# Antibody Fv substitutions against a MazG catalytic core

The target was a bacterial NTP pyrophosphohydrolase MazG putative catalytic core domain-containing protein.

Target sequence: MFRDFQNEVKEWTLEAFGEAITADKVERNYRFLEESLELVQALGCTKDEAHQLVEYVFGRDAGEPVQEVGGTMLTLAALCNANAIGMTPAAELELNRVWGKIEQIRARQAAKPKHSPLPQ

Starting Fv, numbered sequentially along each chain: VH: EVQLVESGGGLVQPGGSLRLSCAASGFTSSNYIDHWVRQAPGKGLEWVASIYPSVDFISYADSVKGRFTISADTSKNTAYLQMNSLRAEDTAVYYCARLEAGPGSFGLFHNTMEYWGQGTLVTVSS VL: DIQMTQSPSSLSASVGDRVTITCRASQSIGKLLAWYQQKPGKAPKLLIYSATSLQSGVPSRFSGSRSGTDFTLTISSLQPEDFATYYCQQLNVDSGFTFGQGTKVEIK

A model of the two together, with the target as the first chain:
Amino acid sequence: MFRDFQNEVKEWTLEAFGEAITADKVERNYRFLEESLELVQALGCTKDEAHQLVEYVFGRDAGEPVQEVGGTMLTLAALCNANAIGMTPAAELELNRVWGKIEQIRARQAAKPKHSPLPQ
Amino acid sequence: EVQLVESGGGLVQPGGSLRLSCAASGFTSSNYIDHWVRQAPGKGLEWVASIYPSVDFISYADSVKGRFTISADTSKNTAYLQMNSLRAEDTAVYYCARLEAGPGSFGLFHNTMEYWGQGTLVTVSS
Amino acid sequence: DIQMTQSPSSLSASVGDRVTITCRASQSIGKLLAWYQQKPGKAPKLLIYSATSLQSGVPSRFSGSRSGTDFTLTISSLQPEDFATYYCQQLNVDSGFTFGQGTKVEIK
């Protein structure tokens, strides 16, 4: 399941942006964090709560990436369960939609400053 | 082993209503989209409506918006098409079809299994 | 809804001929396109998914290709059992699931 999803996402990012942008680790960090914040905002997280968590997390030593990926997956599943959201169908619809928006997404990427956390 | 069976077609007057059913059996995946597709006599395929029950996704063709309603009862593995304000141009064989990812698979739209029923005839005539 | 413009509407060919059928999407759909075969009195049968991928059990003489919004179904060597009508379908969830008008293939 997850290997197939990662492969499909890679195919899409390579089509949309090419190898350089797909492999840009800093860009991947920014887009993941942005989408994560949008998710919790949609589910009721406040700006003040997010800022408190930023201070808490970045006030501690960094964890191990593989371990943190596992924790991210576990907590995302728990969040989805609490909100009666099916993770697989949500991912299916979003990947489908971004294929239809590939030109729009390319245009946004081309317009942004390199290594900016903010979308343009 | 897997099967889709349409029912509920028949003869109806213009302005009338019909409810079509699509009963599914033998399917094991919860990752699927059901479609209604129609084919007027001697004409091509026309997509009518779709439902992805797991996320409350529903979509309609422009030609049927406001007149037709798609729904599903996942406990009965059955999709429905409520057709109101029927017109002569709605006369067609109505197929249900299922796009399904294979067991344990992702990629419903990129690696799908496609299943069709045999169709049910709807005739709208005075 | 996205319009799918399919051509030709019909063709006649001999057994062994190479047959090419095209669809053009009115908007970008990426690889979200399927090809179907329909024989008289039967439900359609999936041939190609994701523009280029051959469905299990479909003969290798069928292939699909994509260039931007232009899509092609090719039958490399037409067989007598390939007499049918062929349809493309786009699968973008925000644009409907619209079909092309169909191409009737007749064997001389």

All structures and binding outcomes were computed, and none was checked by experiment.

(1) The first mutant carried alanine in place of heavy-chain Val55 and serine in place of heavy-chain Gly107, and was predicted to be tolerated. Ala55, in CDR-H2, met the target's Pro89 and Leu93 as valine had, suggesting that a methyl group sufficed on this hydrophobic patch. In CDR-H3, Ser107 lost glycine's backbone hydrogen bond to target Glu92, while light-chain Asn92 gained a bond to the backbone of target Asn96. These changes may have offset each other. The starting design was retained.

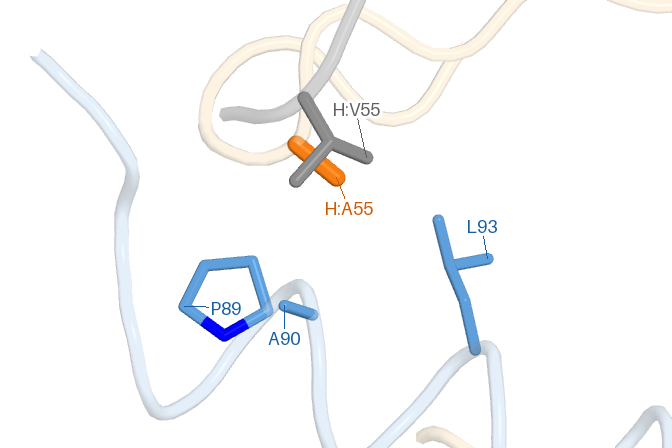
Alanine in place of heavy-chain Val55 near target Pro89 and Leu93, with the old side chain gray, the new one orange and target residues blue. The close-ups each come from a single predicted structure, whose polar contacts are dashed; a bond that most other predictions lack is treated as absent in the text.

(2) With phenylalanine in place of heavy-chain Tyr52 and alanine in place of heavy-chain Val55, predicted affinity was essentially unchanged. Both CDR-H2 positions still lay against the target's Pro89 and Leu93, and Phe52 also reached target Glu92. The tyrosine hydroxyl appeared dispensable, as expected for a ring serving mainly as a nonpolar surface. Neither substitution was kept.

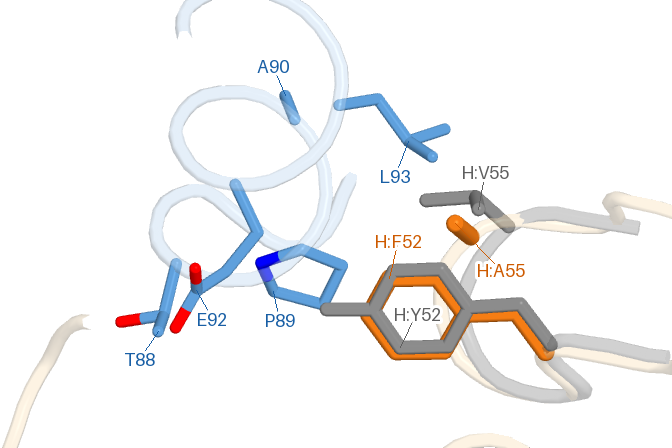
Phenylalanine in place of heavy-chain Tyr52 and alanine in place of heavy-chain Val55, with target Pro89, Glu92 and Leu93.

(3) Phenylalanine was placed at both heavy-chain Tyr52 and light-chain Asn92, and the predicted effect was neutral. Phe52 preserved the contacts with target Pro89 and Leu93. In CDR-L3, Asn92 had only grazed target Asn96 and Gly100, whereas Phe92 rested against target Arg97, Gly100 and Lys101. Further contacts appeared, including one between light-chain Ser28 and target Glu103. The contacts did not explain why this broader interface brought no gain, and the starting design remained the best so far.

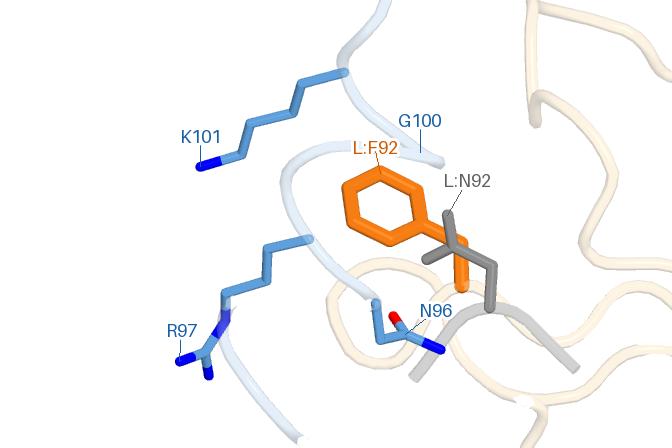
Phenylalanine in place of light-chain Asn92, with target Arg97, Gly100 and Lys101.

(4) Alanine in place of heavy-chain Val55, together with asparagine in place of heavy-chain Gly104, left predicted binding about the same. Here Ala55 retained target Leu93 but no longer reached Pro89. Asn104, in CDR-H3, only brushed target Met1, as glycine had. Neither the added amide nor the lost proline contact seemed to matter much, and the mutant was not adopted.

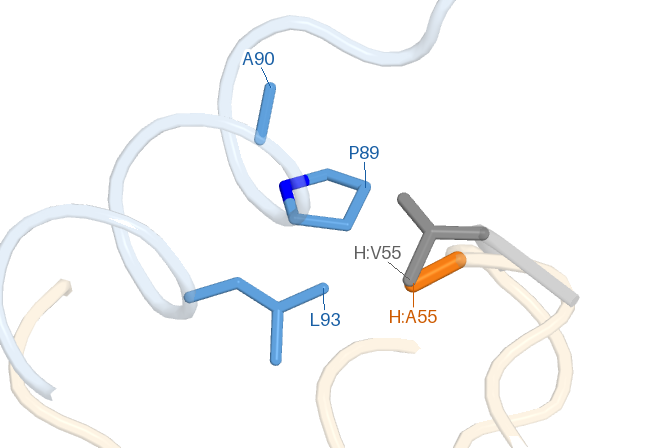
Alanine in place of heavy-chain Val55, with target Pro89, Ala90 and Leu93.

(5) This mutant had aspartate in place of heavy-chain Gly104, lysine in place of heavy-chain Gly107 and serine in place of light-chain Lys31. It was predicted to weaken binding and was discarded. Lys31, in CDR-L1, had formed salt bridges with target Glu8 and Glu11 and lain against Trp99, but the short, neutral serine made no lasting contact. Asp104 stayed peripheral, and Lys107 kept the backbone bond to target Glu92 while reaching Asp4. Heavy-chain Leu108 lost its packing against that glutamate. The missing salt bridges were a plausible cause, although no substitution was tested alone.

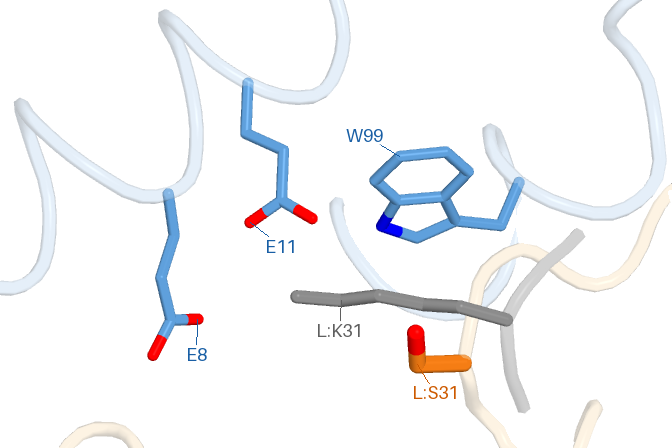
Serine in place of light-chain Lys31, with target Glu8, Glu11 and Trp99.

(6) Predicted affinity decreased with phenylalanine in place of light-chain Leu32 and tyrosine in place of light-chain Leu91. Phe32, in CDR-L1, retained the contacts with target Asn96 and Trp99, and Tyr91, in CDR-L3, retained the backbone hydrogen bond to Asn96. However, light-chain Lys31 lost contact with target Trp99, and heavy-chain Leu108 no longer nestled against target Glu92. The larger rings may have displaced their neighbors, a cost that new hydrogen bonds from light-chain Ser28 and Asn92 apparently did not repay. Both leucines were retained.

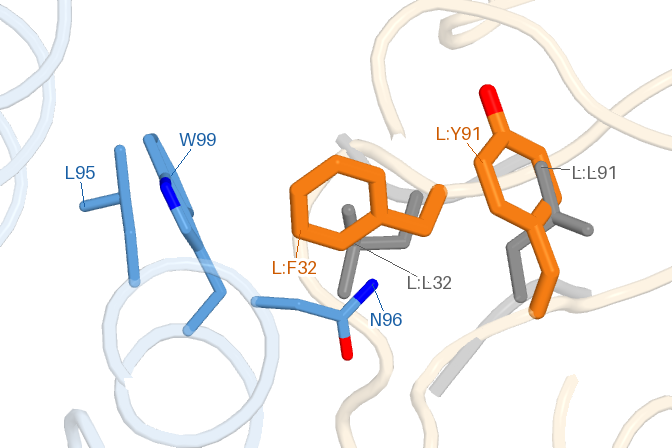
Phenylalanine in place of light-chain Leu32 and tyrosine in place of light-chain Leu91, with target Asn96 and Trp99.

(7) Tyrosine in place of heavy-chain Gly107, histidine in place of heavy-chain Phe109 and alanine in place of light-chain Leu32 were together predicted to be severely damaging. The complex could not be modelled reliably, so the new contacts were unknown. Originally, Gly107 had hydrogen-bonded to target Glu92, Phe109 had covered Glu92 and Asn96, and Leu32 had covered Asn96 and Trp99. Adding bulk and polarity to CDR-H3 while trimming the leucine may have spoiled the fit along this helix. The mutant was dropped.

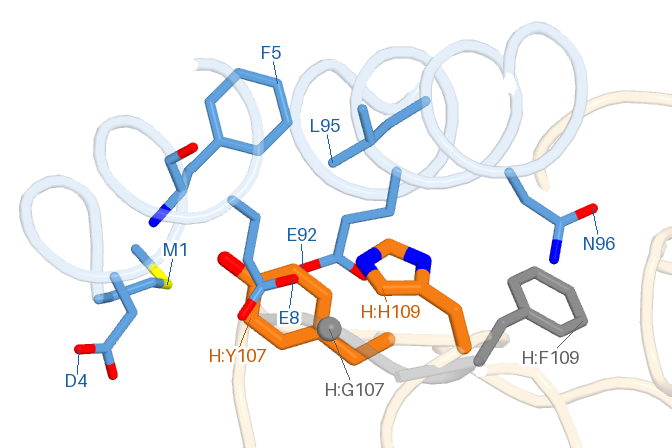
Histidine in place of heavy-chain Phe109 and tyrosine in place of heavy-chain Gly107, with target Asp4, Glu8, Glu92 and Asn96.

(8) For leucine in place of light-chain Lys31 and glutamine in place of light-chain Val93, the predicted effect was strongly negative. No dependable binding arrangement emerged. Leucine could not supply lysine's charge to target Glu8 and Glu11. Glutamine put a longer, polar side chain where valine, in CDR-L3, had fitted against target Leu93, Asn96 and Arg97. Either change could have contributed, and neither was carried forward.

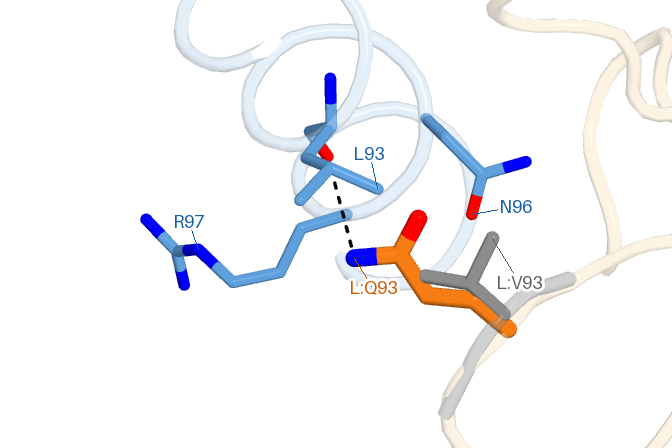
Glutamine in place of light-chain Val93, with target Leu93, Asn96 and Arg97.

(9) Leucine in place of heavy-chain Phe106 and alanine in place of light-chain Asp94 were predicted to weaken binding. The Phe106 ring, in CDR-H3, had sat among target Phe5, Ala91, Glu92 and Leu95, whereas leucine touched only Met1. In CDR-L3, Ala94 lost the salt bridge that aspartate had made with target Arg97. Packing by heavy-chain Leu108 and light-chain Lys31 also diminished. The mutant thus gave up both a hydrophobic anchor and a charge pair, whose separate costs could not be resolved, and it was set aside.

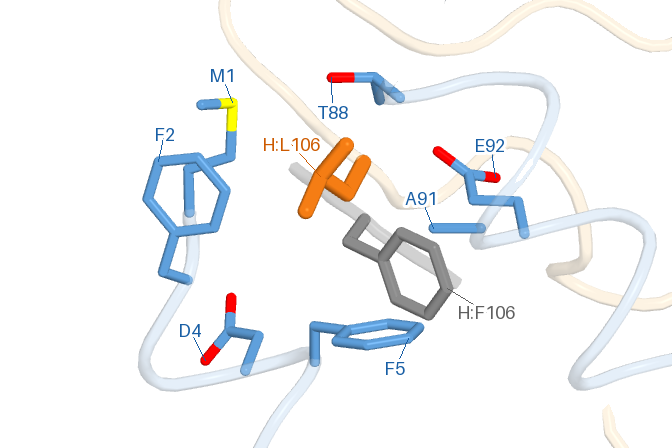
Leucine in place of heavy-chain Phe106, with target Met1, Phe5, Ala91 and Glu92.

(10) The next mutant, with aspartate in place of light-chain Gly30 and valine in place of light-chain Leu91, had lower predicted affinity. Gly30, in CDR-L1, had scarcely met target Trp99. Asp30 contacted Trp99 and Ile102 but brought a negative charge close to target Glu15, and neighboring light-chain Lys31 lost its packing against target Glu11. Val91 kept the backbone bond to target Asn96. Charge repulsion was a likely explanation, though a cost from valine could not be excluded. The starting design stayed in place.

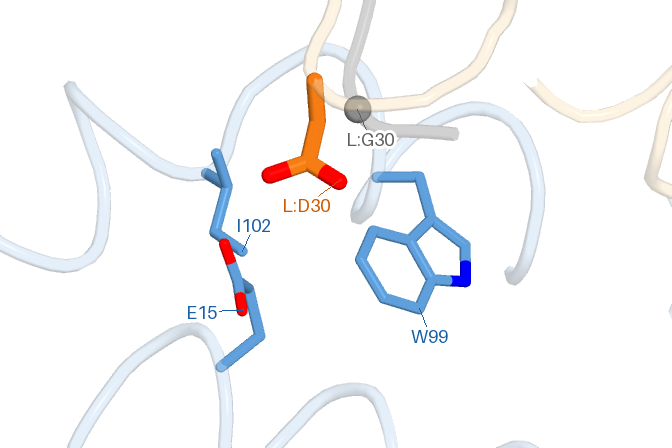
Aspartate in place of light-chain Gly30, with target Glu15, Trp99 and Ile102.

(11) Lysine in place of heavy-chain Asn31, tyrosine in place of heavy-chain Phe109 and methionine in place of light-chain Gly30 sharply decreased predicted affinity. The model gave no trustworthy placement of the Fv. Asn31, in CDR-H1, had hydrogen-bonded to target Glu92, which Phe109 also contacted, and Gly30 had lain at the edge of target Trp99. As in mutant 7, position 109 received a more polar ring, which may have suited the site poorly, but the accompanying substitutions left this uncertain. None was kept.

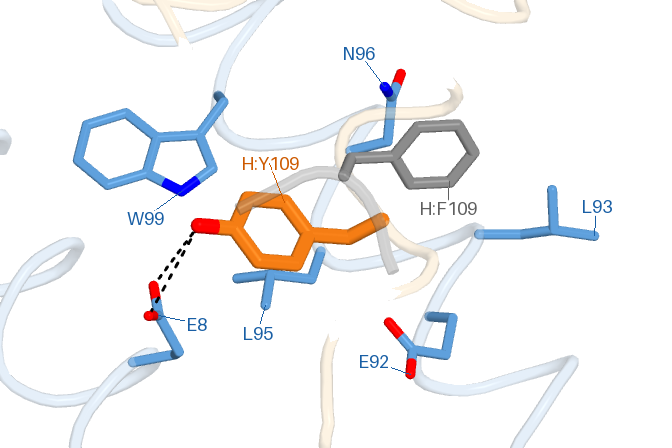
Tyrosine in place of heavy-chain Phe109, with target Glu92, Leu95, Asn96 and Trp99.

(12) Alanine in place of heavy-chain Val55, asparagine in place of heavy-chain Gly104 and phenylalanine in place of light-chain Asn92 were predicted to strengthen binding. Ala55 and Asn104 behaved as in mutant 4, while Phe92 again spread across target Arg97, Gly100 and Lys101. A helical glycine leaves room for a flat ring, and the flanking arginine and lysine offer long aliphatic stems. Light-chain Ser28 reached target Glu103, and light-chain Asp94 gained a salt bridge with target Lys101. Only Phe92 distinguished this mutant from mutant 4, implicating it in the gain, although mutant 3 suggested that its benefit depended on context. This became the best design so far.

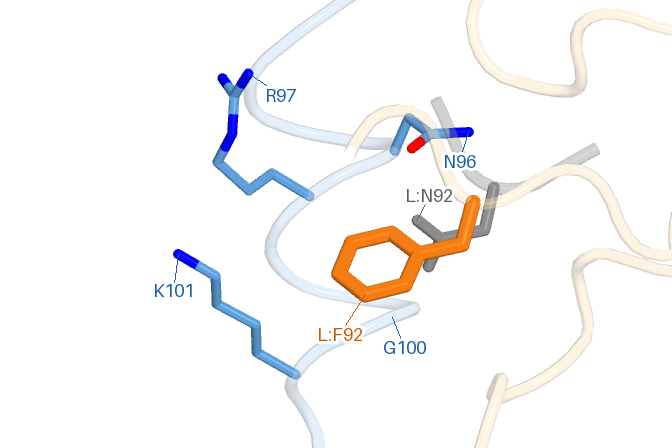
Phenylalanine in place of light-chain Asn92, with target Asn96, Arg97, Gly100 and Lys101.

(13) Arginine in place of heavy-chain Ser54, glutamate in place of light-chain Lys31 and isoleucine in place of light-chain Phe92 had a negative predicted effect relative to mutant 12. Arg54, in CDR-H2, made closer contact with target Pro89. Glu31, however, lost lysine's interactions with target Glu8, Glu11 and Trp99, as expected of an acid facing an acidic patch. Ile92 touched target Trp99 and Gly100 but left Arg97 and Lys101, and the contacts newly gained by light-chain Ser28 and Asp94 disappeared. Either light-chain substitution could have explained the decline. Mutant 12 was retained.

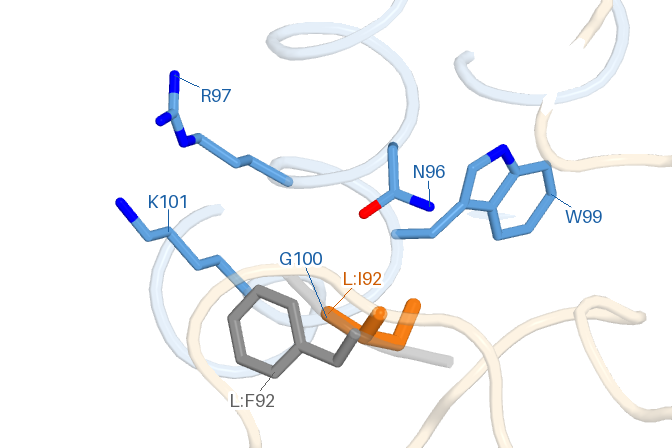
Isoleucine in place of light-chain Phe92, with target Arg97, Trp99, Gly100 and Lys101.

(14) Alanine in place of heavy-chain Asn111 and threonine in place of light-chain Leu91 were predicted to be advantageous relative to mutant 12. Position 111, in CDR-H3, only skirted target Asn96 before and after, and Thr91 kept the backbone bond to that residue. Heavy-chain Ser54 and Ala55 settled against target Pro89, while the salt bridge from light-chain Asp94 to target Lys101 was lost. The smaller side chains may have let the loops seat better, but valine at position 91 had accompanied a decline, and the direct contacts did not explain the gain. Both substitutions were kept.

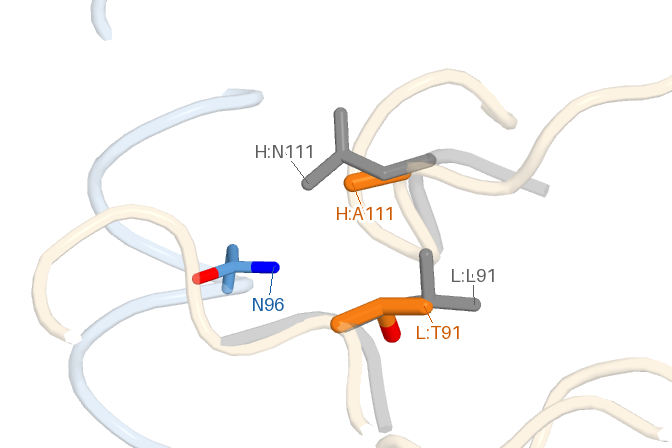
Threonine in place of light-chain Leu91 and alanine in place of heavy-chain Asn111, with target Asn96.

Mutant 14 was the best design overall, carrying heavy-chain Ala55, Asn104 and Ala111 and light-chain Thr91 and Phe92. Its predicted binding exceeded that of the starting design, and its interface was modelled with moderate confidence.

Final sequence: VH: EVQLVESGGGLVQPGGSLRLSCAASGFTSSNYIDHWVRQAPGKGLEWVASIYPSADFISYADSVKGRFTISADTSKNTAYLQMNSLRAEDTAVYYCARLEAGPNSFGLFHATMEYWGQGTLVTVSS VL: DIQMTQSPSSLSASVGDRVTITCRASQSIGKLLAWYQQKPGKAPKLLIYSATSLQSGVPSRFSGSRSGTDFTLTISSLQPEDFATYYCQQTFVDSGFTFGQGTKVEIK

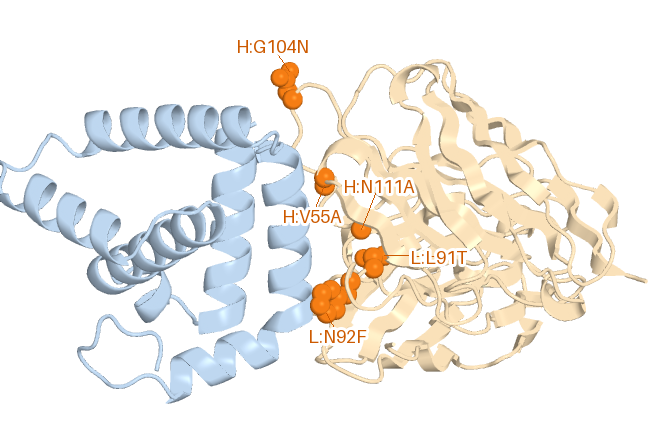
The final complex, with the target pale blue, the Fv pale orange and side chains differing from the start shown as orange spheres.

The predictions favored a binder that covered the target's helical face from Pro89 to Glu103 with nonpolar side chains and made backbone hydrogen bonds to its Glu92 and Asn96. On the heavy chain, this meant phenylalanine at position 106 against target Phe5 and Leu95, phenylalanine at 109 against target Glu92 and Asn96, and an aromatic ring at 52 with a small hydrophobic residue at 55 over target Pro89 and Leu93. On the light chain, it meant leucine at 32 against target Trp99, valine at 93 against target Leu93 and, in a suitable context, phenylalanine at 92 over target Gly100. Complementary charges completed the interface: light-chain Lys31 and framework Arg66 faced the target's Glu8, Glu11 and Glu15, and light-chain Asp94 paired with its Arg97.

The predictions disfavored mutants that removed the positive charge at light-chain 31, put an acid near target Glu15, enlarged light-chain 32 and 91 together, or replaced either heavy-chain Phe106 or Phe109. Because every mutant combined substitutions, these preferences for individual positions remained inferences.